Engineer: How does a helical binder cover a surface that mixes acidic side chains, hydrophobic patches and exposed backbone? The target is a DUF1697 domain-containing protein from Hyphomonadaceae, and its partner is an 81-residue minibinder.

Target sequence: MATHIAFLRAVNVGGTGKLKMDDLKAIASEAGFENPRTYIASGNLVFESEKPADAVRIELEQRLLAHMGHAPGVIMRGPEDIDTILTDNPFPDAPGNKVVVLLLDAPPEEADISECKHLTNEVIMSGKKELYIWYPDGKGKSKLKLPGQARGTARNMNTFQKVKHLCP

Starting binder: MEEERRERLAEAFEEERERFAREAERSGDPLQYRAAARFFKRAYELVMGPDFERGERAGLRAAEQARRDMRILRRWRRRRQ

Here is the predicted structure of the unmutated complex.
């Protein structure tokens, strides 16, 4: 039995196709995932299962497709990955809401940095399977565009602290 | 000896941290160089930790990623000038 964290991509964005977190928990329960719990509407789901992460991801994506009419994409992490994200944060003195982690499904490629657009005072460093971005003026004021945004999903550092506390 | 390898890696990571810290003082992008120096500090902490085998792998990965990121960003910055 292992704890899994699923970060849903682009849910509750761009329209009326909102996903309620109670429905997400019900979907996870119907899939046989143990003790599903969520944090905020961006779709951060924590649960236990004996299945490997790839099997869990595929099942969750299939059920989300059936519920929403489209598959939002799911990025999987384990509790040790959450701990690593928190401890390896290169901006420990910056406010957590100004440090954003772009979660990816593979290690960052050179293009994920070299093809960025509108970089001004933001600071970017690669993690294991993510990018860390410090937004000194806050993300809302930034025009930074990253290639990985099309395939990854972003959460601020405070989200990872909360998700850690949902893990056993 | 793994102890000798630990000490060699720790010294190398500290030298890299100091190099990037010095470059931050000279750079038009000092925050980026300070972030890289932080990763080398983290690499040092990992190899000096209790589990050297895991610490070595994680520290080398972090150091390698920081070097790569900085090479890419230096090239990117040069193209803009």
């Amino acid at each position: 039995m292992a704890t899994h964290i699923a970060f849903l991509r682009a849910v509750n964005v761009g329209g009326t196709g909102k996903l309620k977190m109670d429905d997400l928990k019900a979907i996870a329960s119907e899939a046989g995932f143990e003790n599903p719990r969520t944090y905020i509407a961006s779709g951060n789901l924590v649960f236990e299962s004996e299945k490997p992460a790839d099997a869990v991801r595929i099942e969750l994506e299939q059920r989300l497709l059936a519920h929403m009419g489209h598959a939002p994409g799911v990025i999987m992490r384990g509790p040790e990955d959450i701990d690593t994200i928190l401890t390896d944060n290169p901006f420990p003195d910056a406010p957590g809401n100004k440090v954003v982690v772009l979660l990816l499904d593979a290690p960052p490629e050179e293009a994920d940095i070299s093809e960025c657009k509108h970089l001004t005072n933001e600071v970017i460093m690669s993690g294991k399977k993510e990018l860390y971005i410090w937004y000194p003026d806050g993300k809302g004021k930034s025009k930074l565009k990253l290639p990985g945004q099309a395939r990854g999903t972003a959460r601020n550092m405070n989200t990872f602290q909360k998700v850690k506390h949902l893990c056993p | 000896m793994e102890e000798e390898r630990r000490e060699r890696l720790a010294e190398a990571f500290e030298e890299e941290r100091e190099r990037f810290a010095r470059e931050a003082e000279r750079s038009g992008d000092p925050l980026q160089y300070r972030a890289a120096a932080r990763f080398f500090k983290r690499a040092y902490e990992l190899v000096m930790g209790p589990d050297f085998e895991r610490g070595e792998r994680a520290g080398l990965r972090a150091a390698e990623q920081a070097r790569r990121d900085m090479r890419i960003l230096r090239r990117w910055r040069r193209r803009r000038q």

Analyst: Burying polar groups costs them their water, so they need new partners, while hydrophobic patches need a matching shape. Every structure and binding effect here is inferred by computation rather than measured. Mutations are always in the binder, and each candidate is compared with the current lead.

Engineer: Quick check on p.Ala58Arg: gain, loss, or wash?

Analyst: A predicted gain, and it becomes the current lead. Ala58, on helix 3, has no steady target contact. Arginine hydrogen-bonds to target Thr87 and forms a salt bridge with target Asp88, so its reach and charge probably both help.

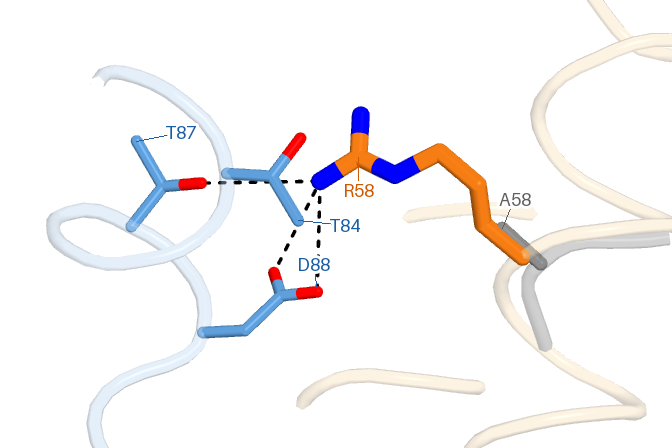
The p.Ala58Arg site with target Thr84, Thr87 and Asp88, showing the old side chain in gray, the new in orange and target residues in blue. These views use one predicted model apiece and draw its polar contacts as dashes; the text goes by what most predictions agree on, which may be fewer bonds.

Engineer: Could you say whether p.Arg38Gln is favourable for binding?

Analyst: It is predicted to be neutral, so the lead stays. On helix 2, glutamine gives up a salt bridge to target Asp93 but still rests against target Pro90 and Pro92, which seems sufficient in this candidate.

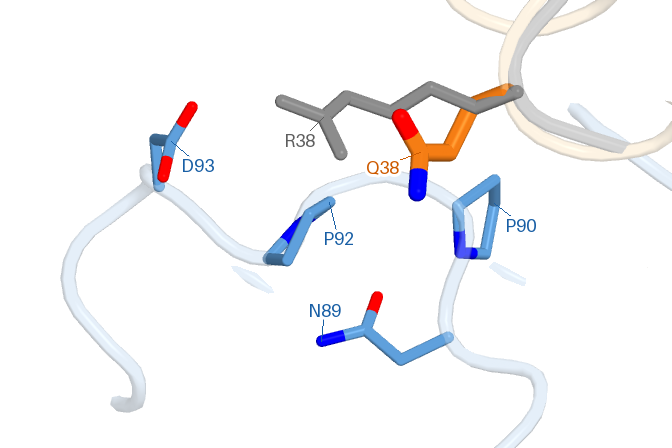
The p.Arg38Gln site with target Asn89, Pro90, Pro92 and Asp93.

Engineer: How does p.Arg58Lys affect the thermodynamic favourability of binding?

Analyst: It goes down in the prediction. Lysine pairs with target Glu80 in place of target Thr87 and Asp88. Positive charge alone apparently does not reproduce arginine's contribution.

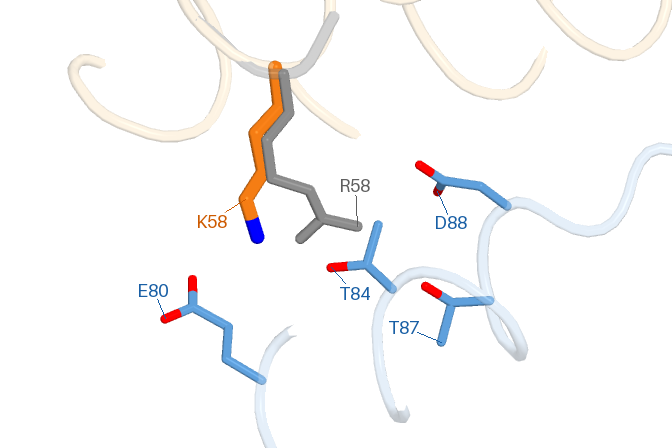
The p.Arg58Lys site with target Glu80, Thr84, Thr87 and Asp88.

Engineer: Could p.Arg42Lys give the binder a tighter hold?

Analyst: No, the modelled hold is looser. Arg42, on helix 2, hydrogen-bonds to both backbone and side chain of target Thr87 and forms a salt bridge with target Asp88. Lysine keeps only the backbone bond and some contact with Asp88, probably because one amine cannot span as many partners as arginine's guanidinium group.

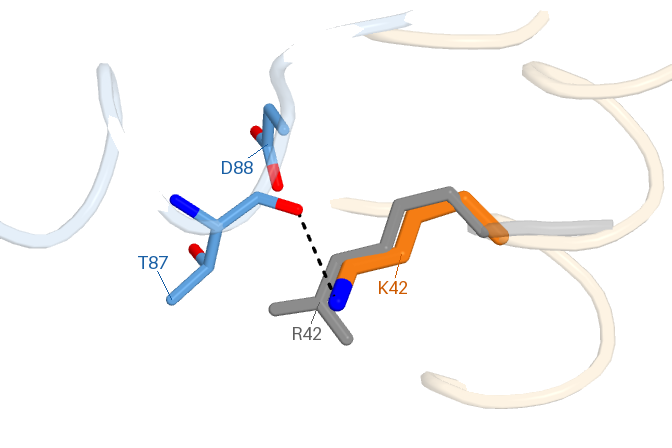
The p.Arg42Lys site with target Thr87 and Asp88.

Engineer: Should I expect p.Gln32Val with p.Asp69Leu to leave binding intact, or change it?

Analyst: Expect a large change for the worse. Gln32, on helix 2, hydrogen-bonds to the backbone of target Ile124, and Asp69, on helix 3, to the backbone and side chain of target Ser126. Neither new side chain can make such bonds. This candidate cannot be placed reliably on the target, so its contacts are unknown, as is each mutation's share of the loss.

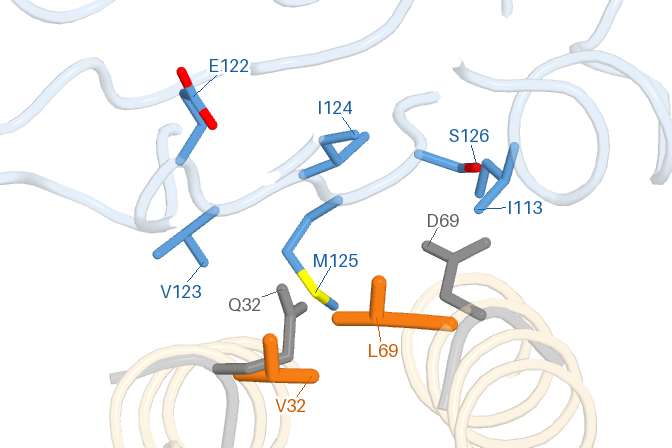
The p.Gln32Val and p.Asp69Leu candidate laid onto the earlier pose, with target Ile113 and Glu122 through Ser126.

Engineer: Is p.Ala62Leu a gain, a loss, or a wash?

Analyst: A large predicted gain, and it joins Arg58 in the current lead. Ala62, on helix 3, makes no lasting contact, whereas leucine lies against target Asp88. Binder Gln65 also gains contact with target Gly127. Leucine may fill a gap beside the salt bridges and shield them from water.

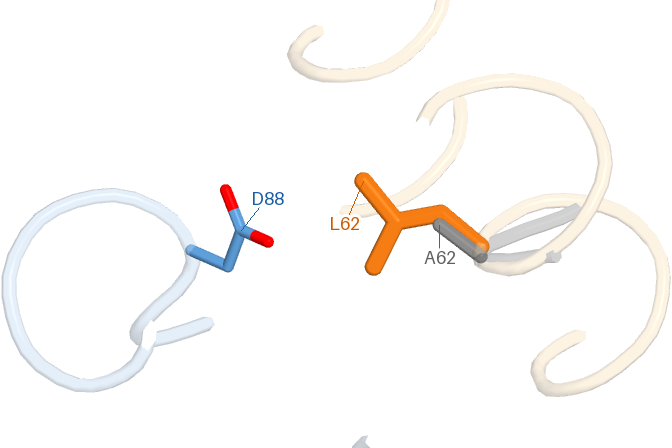
The p.Ala62Leu site with target Asp88.

Engineer: On this lead, is p.Arg38Gln a favourable change?

Analyst: No, it is predicted to be strongly unfavourable. The binder sits differently, with residue 38 leaving target Pro90, Pro92 and Asp93 for target Glu110 and Ser114. The contacts do not explain why the same mutation is tolerated before Leu62 is present.

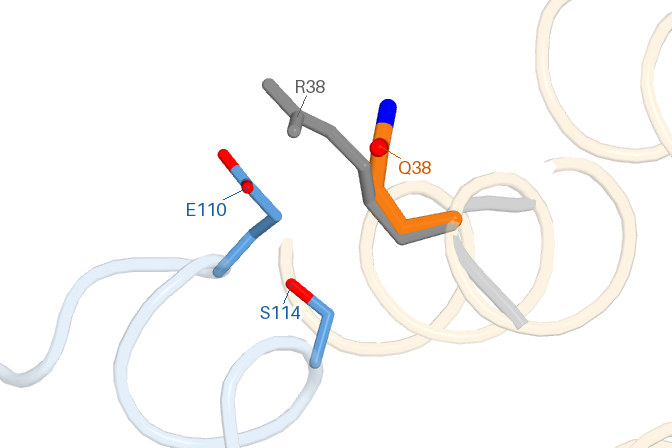
The p.Arg38Gln site with target Glu110 and Ser114, the old binder laid onto the new pose.

Engineer: What does p.Arg42Gln do to the favourability of binding?

Analyst: The computed favourability falls sharply. Glutamine bonds to the backbone of target Ser114, leaving the network at target Thr87 and Asp88, and binder Arg38 and Phe39 lose contacts too. This suggests that Arg42 helps position the whole of helix 2.

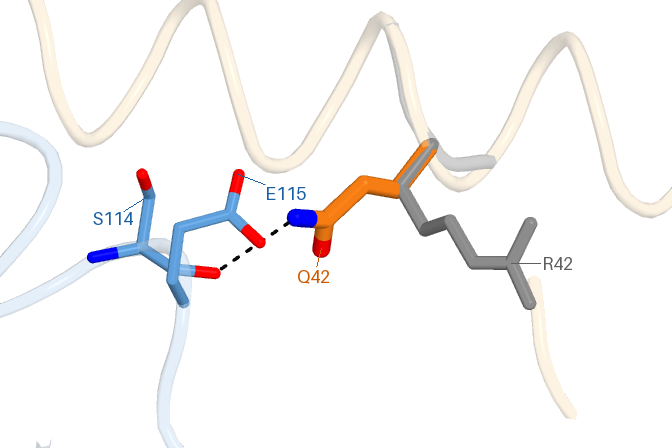
The p.Arg42Gln site with target Ser114 and Glu115, the old binder laid onto the new pose.

Engineer: Could p.Ala36Gly tighten the hold?

Analyst: No, the predicted hold stays similar, and the lead is unchanged. Either residue at this helix 2 position only grazes target Met125, so the methyl group seems to add little. Binder Phe39 loses contact with target Tyr132 at no evident cost.

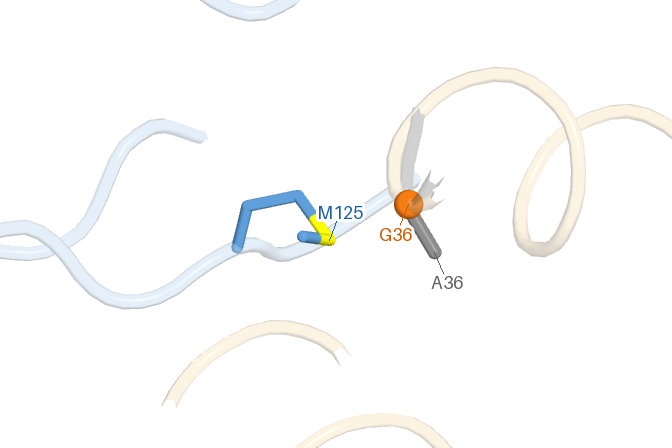
The p.Ala36Gly site with target Met125.

Engineer: Would p.Ala35Val with p.Arg68Lys leave binding intact, or change it?

Analyst: They change predicted binding for the worse, and the binder shifts. Ala35, on helix 2, nestles against target Phe91 and Met125, while valine ends up at target Glu110 and Ile113. On helix 3, residue 68 trades a bond to the backbone of target Pro108 for one to that of Asn121. Valine may be too bulky, but neither mutation is tested alone.

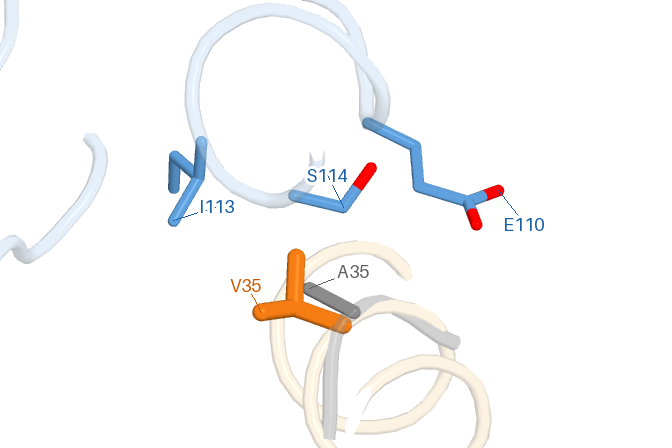
The p.Ala35Val site with target Glu110, Ile113 and Ser114, the old binder laid onto the new pose.

Engineer: Quick check on p.Phe39His: gain, loss, or wash?

Analyst: A large predicted loss. Phe39, on helix 2, covers target Pro90, Met125, Ser126 and Tyr132. With histidine, the binder is repositioned and that residue meets target Ser114. A polar ring plausibly suits the original, mostly hydrophobic patch poorly.

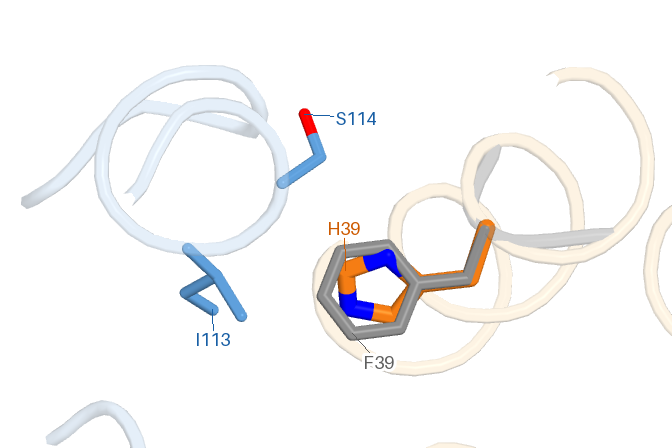
The p.Phe39His site with target Ile113 and Ser114, the old binder laid onto the new pose.

Engineer: Could you say whether p.Phe39Tyr with p.Ile72His is favourable?

Analyst: The pair is highly unfavourable for modelled binding. Tyr39 moves to target Ile113 and Ser114, where Ile72 of helix 3 sits in the lead, and His72 moves to target Phe91, Val123 and Trp134. Added polarity at either position could be responsible.

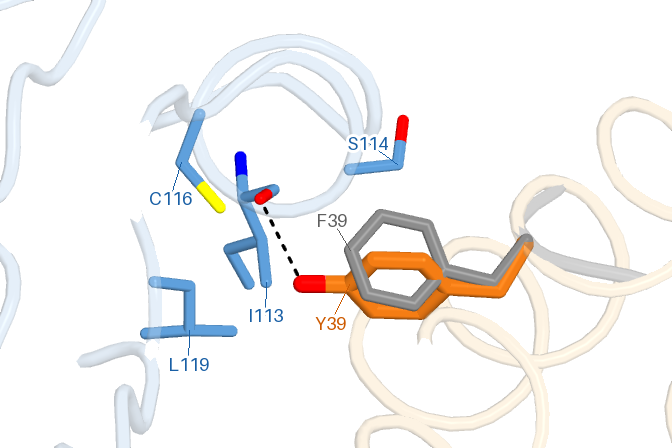
The p.Phe39Tyr site with target Ile113, Ser114, Cys116 and Leu119, the old binder laid onto the new pose.

Engineer: How is the favourability of binding affected by p.Ala36Val?

Analyst: It is essentially unaffected in the prediction, so Ala36 stays. Valine makes fuller contact with target Met125, but binder Arg38 loses its salt bridge to target Asp93, and binder Gln65 its packing against target Gly127. These effects may cancel.

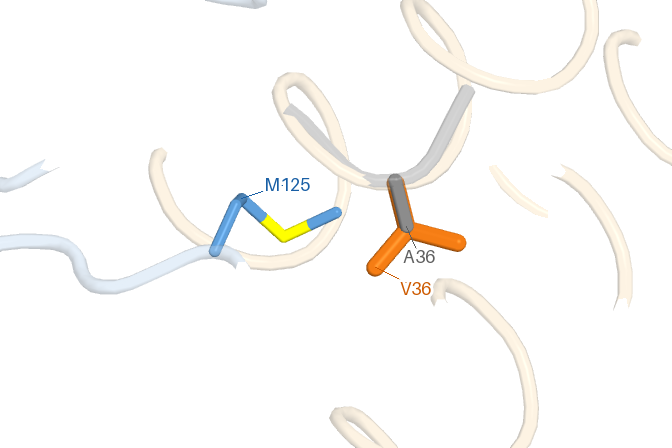
The p.Ala36Val site with target Met125.

Engineer: Could p.Phe39Val with p.Ile72Leu give a tighter hold?

Analyst: Yes, a tighter predicted hold, and both enter the current lead. Val39 only brushes target Pro90 and Met125, while Leu72 keeps target Glu110 and Ile113 but loses Ser114. Binder Arg68 gains contact with target Glu110, and binder Trp76 bonds to the backbone of target Cys116, though some other packing disappears. The contacts do not clearly explain the gain, and neither mutation can take sole credit.

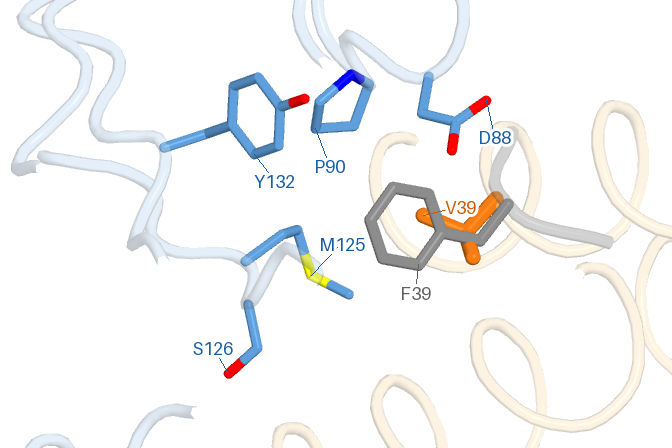
The p.Phe39Val site with target Asp88, Pro90, Met125, Ser126 and Tyr132.

Engineer: Should I expect p.Asp69Ile to preserve binding, or change it?

Analyst: Expect a change for the worse. Isoleucine adds contact with target Ile113 but forfeits both hydrogen bonds to target Ser126, and binder Arg71 loses its salt bridge to target Glu110. Extra packing apparently cannot repay those polar losses.

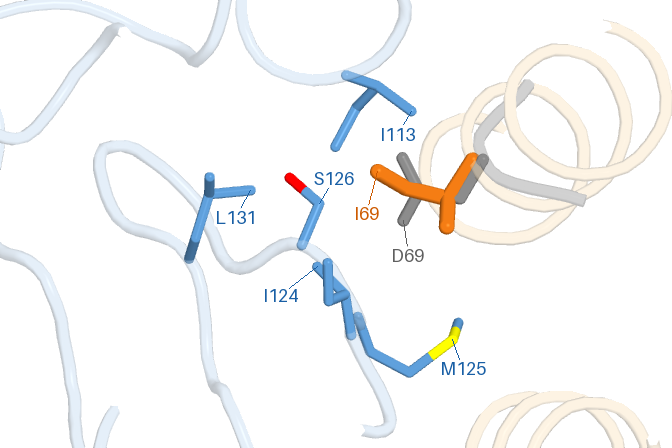
The p.Asp69Ile site with target Ile113, Ile124, Met125, Ser126 and Leu131.

Engineer: And p.Gln65Arg: gain, loss, or wash?

Analyst: A predicted wash, so Gln65 stays. Both residues reach from helix 3 to touch target Ser126 and bond to the backbone of target Gly127. That shared bond may matter more than charge.

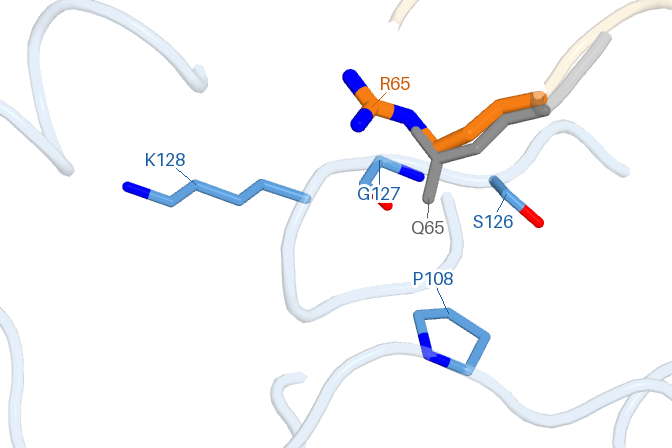
The p.Gln65Arg site with target Pro108, Ser126, Gly127 and Lys128.

Engineer: Is p.Arg42Leu with p.Arg58Lys favourable for binding?

Analyst: No, it is predicted to be unfavourable. Leu42 touches target Asp88 but loses the salt bridge and the bonds to target Thr87. Lys58 does engage both residues here, apparently without compensating. Single mutations at each position also fare worse, so both could contribute.

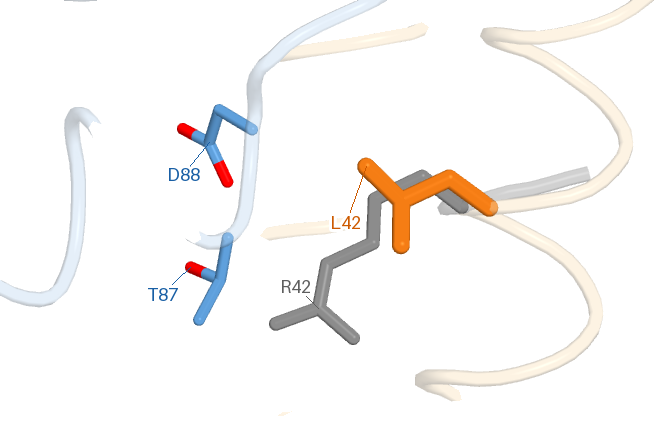
The p.Arg42Leu site with target Thr87 and Asp88.

Engineer: Which candidate is best overall?

Analyst: The one carrying p.Ala58Arg, p.Ala62Leu, p.Phe39Val and p.Ile72Leu. Its predicted binding is far better than the starting binder's, and its interface is modelled with confidence.

Final binder: MEEERRERLAEAFEEERERFAREAERSGDPLQYRAAARVFKRAYELVMGPDFERGERRGLRLAEQARRDMRLLRRWRRRRQ

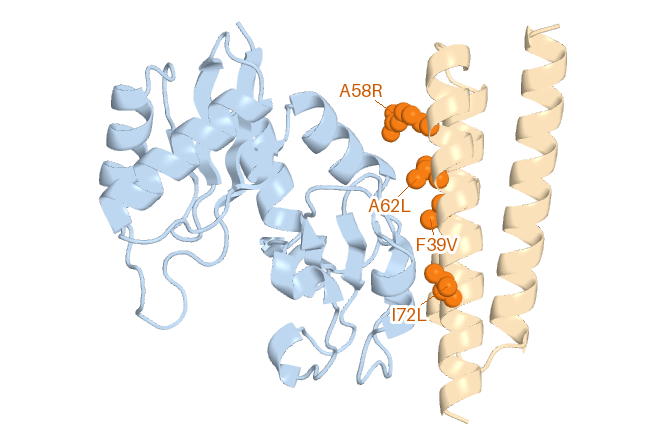
The whole final complex, with the target in pale blue, the binder in pale orange and side chains that differ from the start as orange spheres.

Engineer: What does this target want from a binder?

Analyst: Around target Thr87 and Asp88, the predictions favour arginine at binder positions 42 and 58, with leucine alongside at 62. Along target Ile124 to Gly127, they favour hydrogen-bonding partners: binder Asp69, probably Gln32, and glutamine or arginine at 65.

They also favour the aliphatic pair Val39 and Leu72, so position 39 needs no aromatic ring. Binder Arg38 is best kept against target Pro90 and Pro92, while position 36 tolerates glycine, alanine or valine. Binder Leu31, Ala35, Leu73 and Trp76 supply further hydrophobic contact, though none is tested alone.

The predictions argue against treating lysine as equivalent to arginine at 42 or 58, putting a polar ring at 39, or trading the hydrogen bonds at 69 for hydrophobic bulk.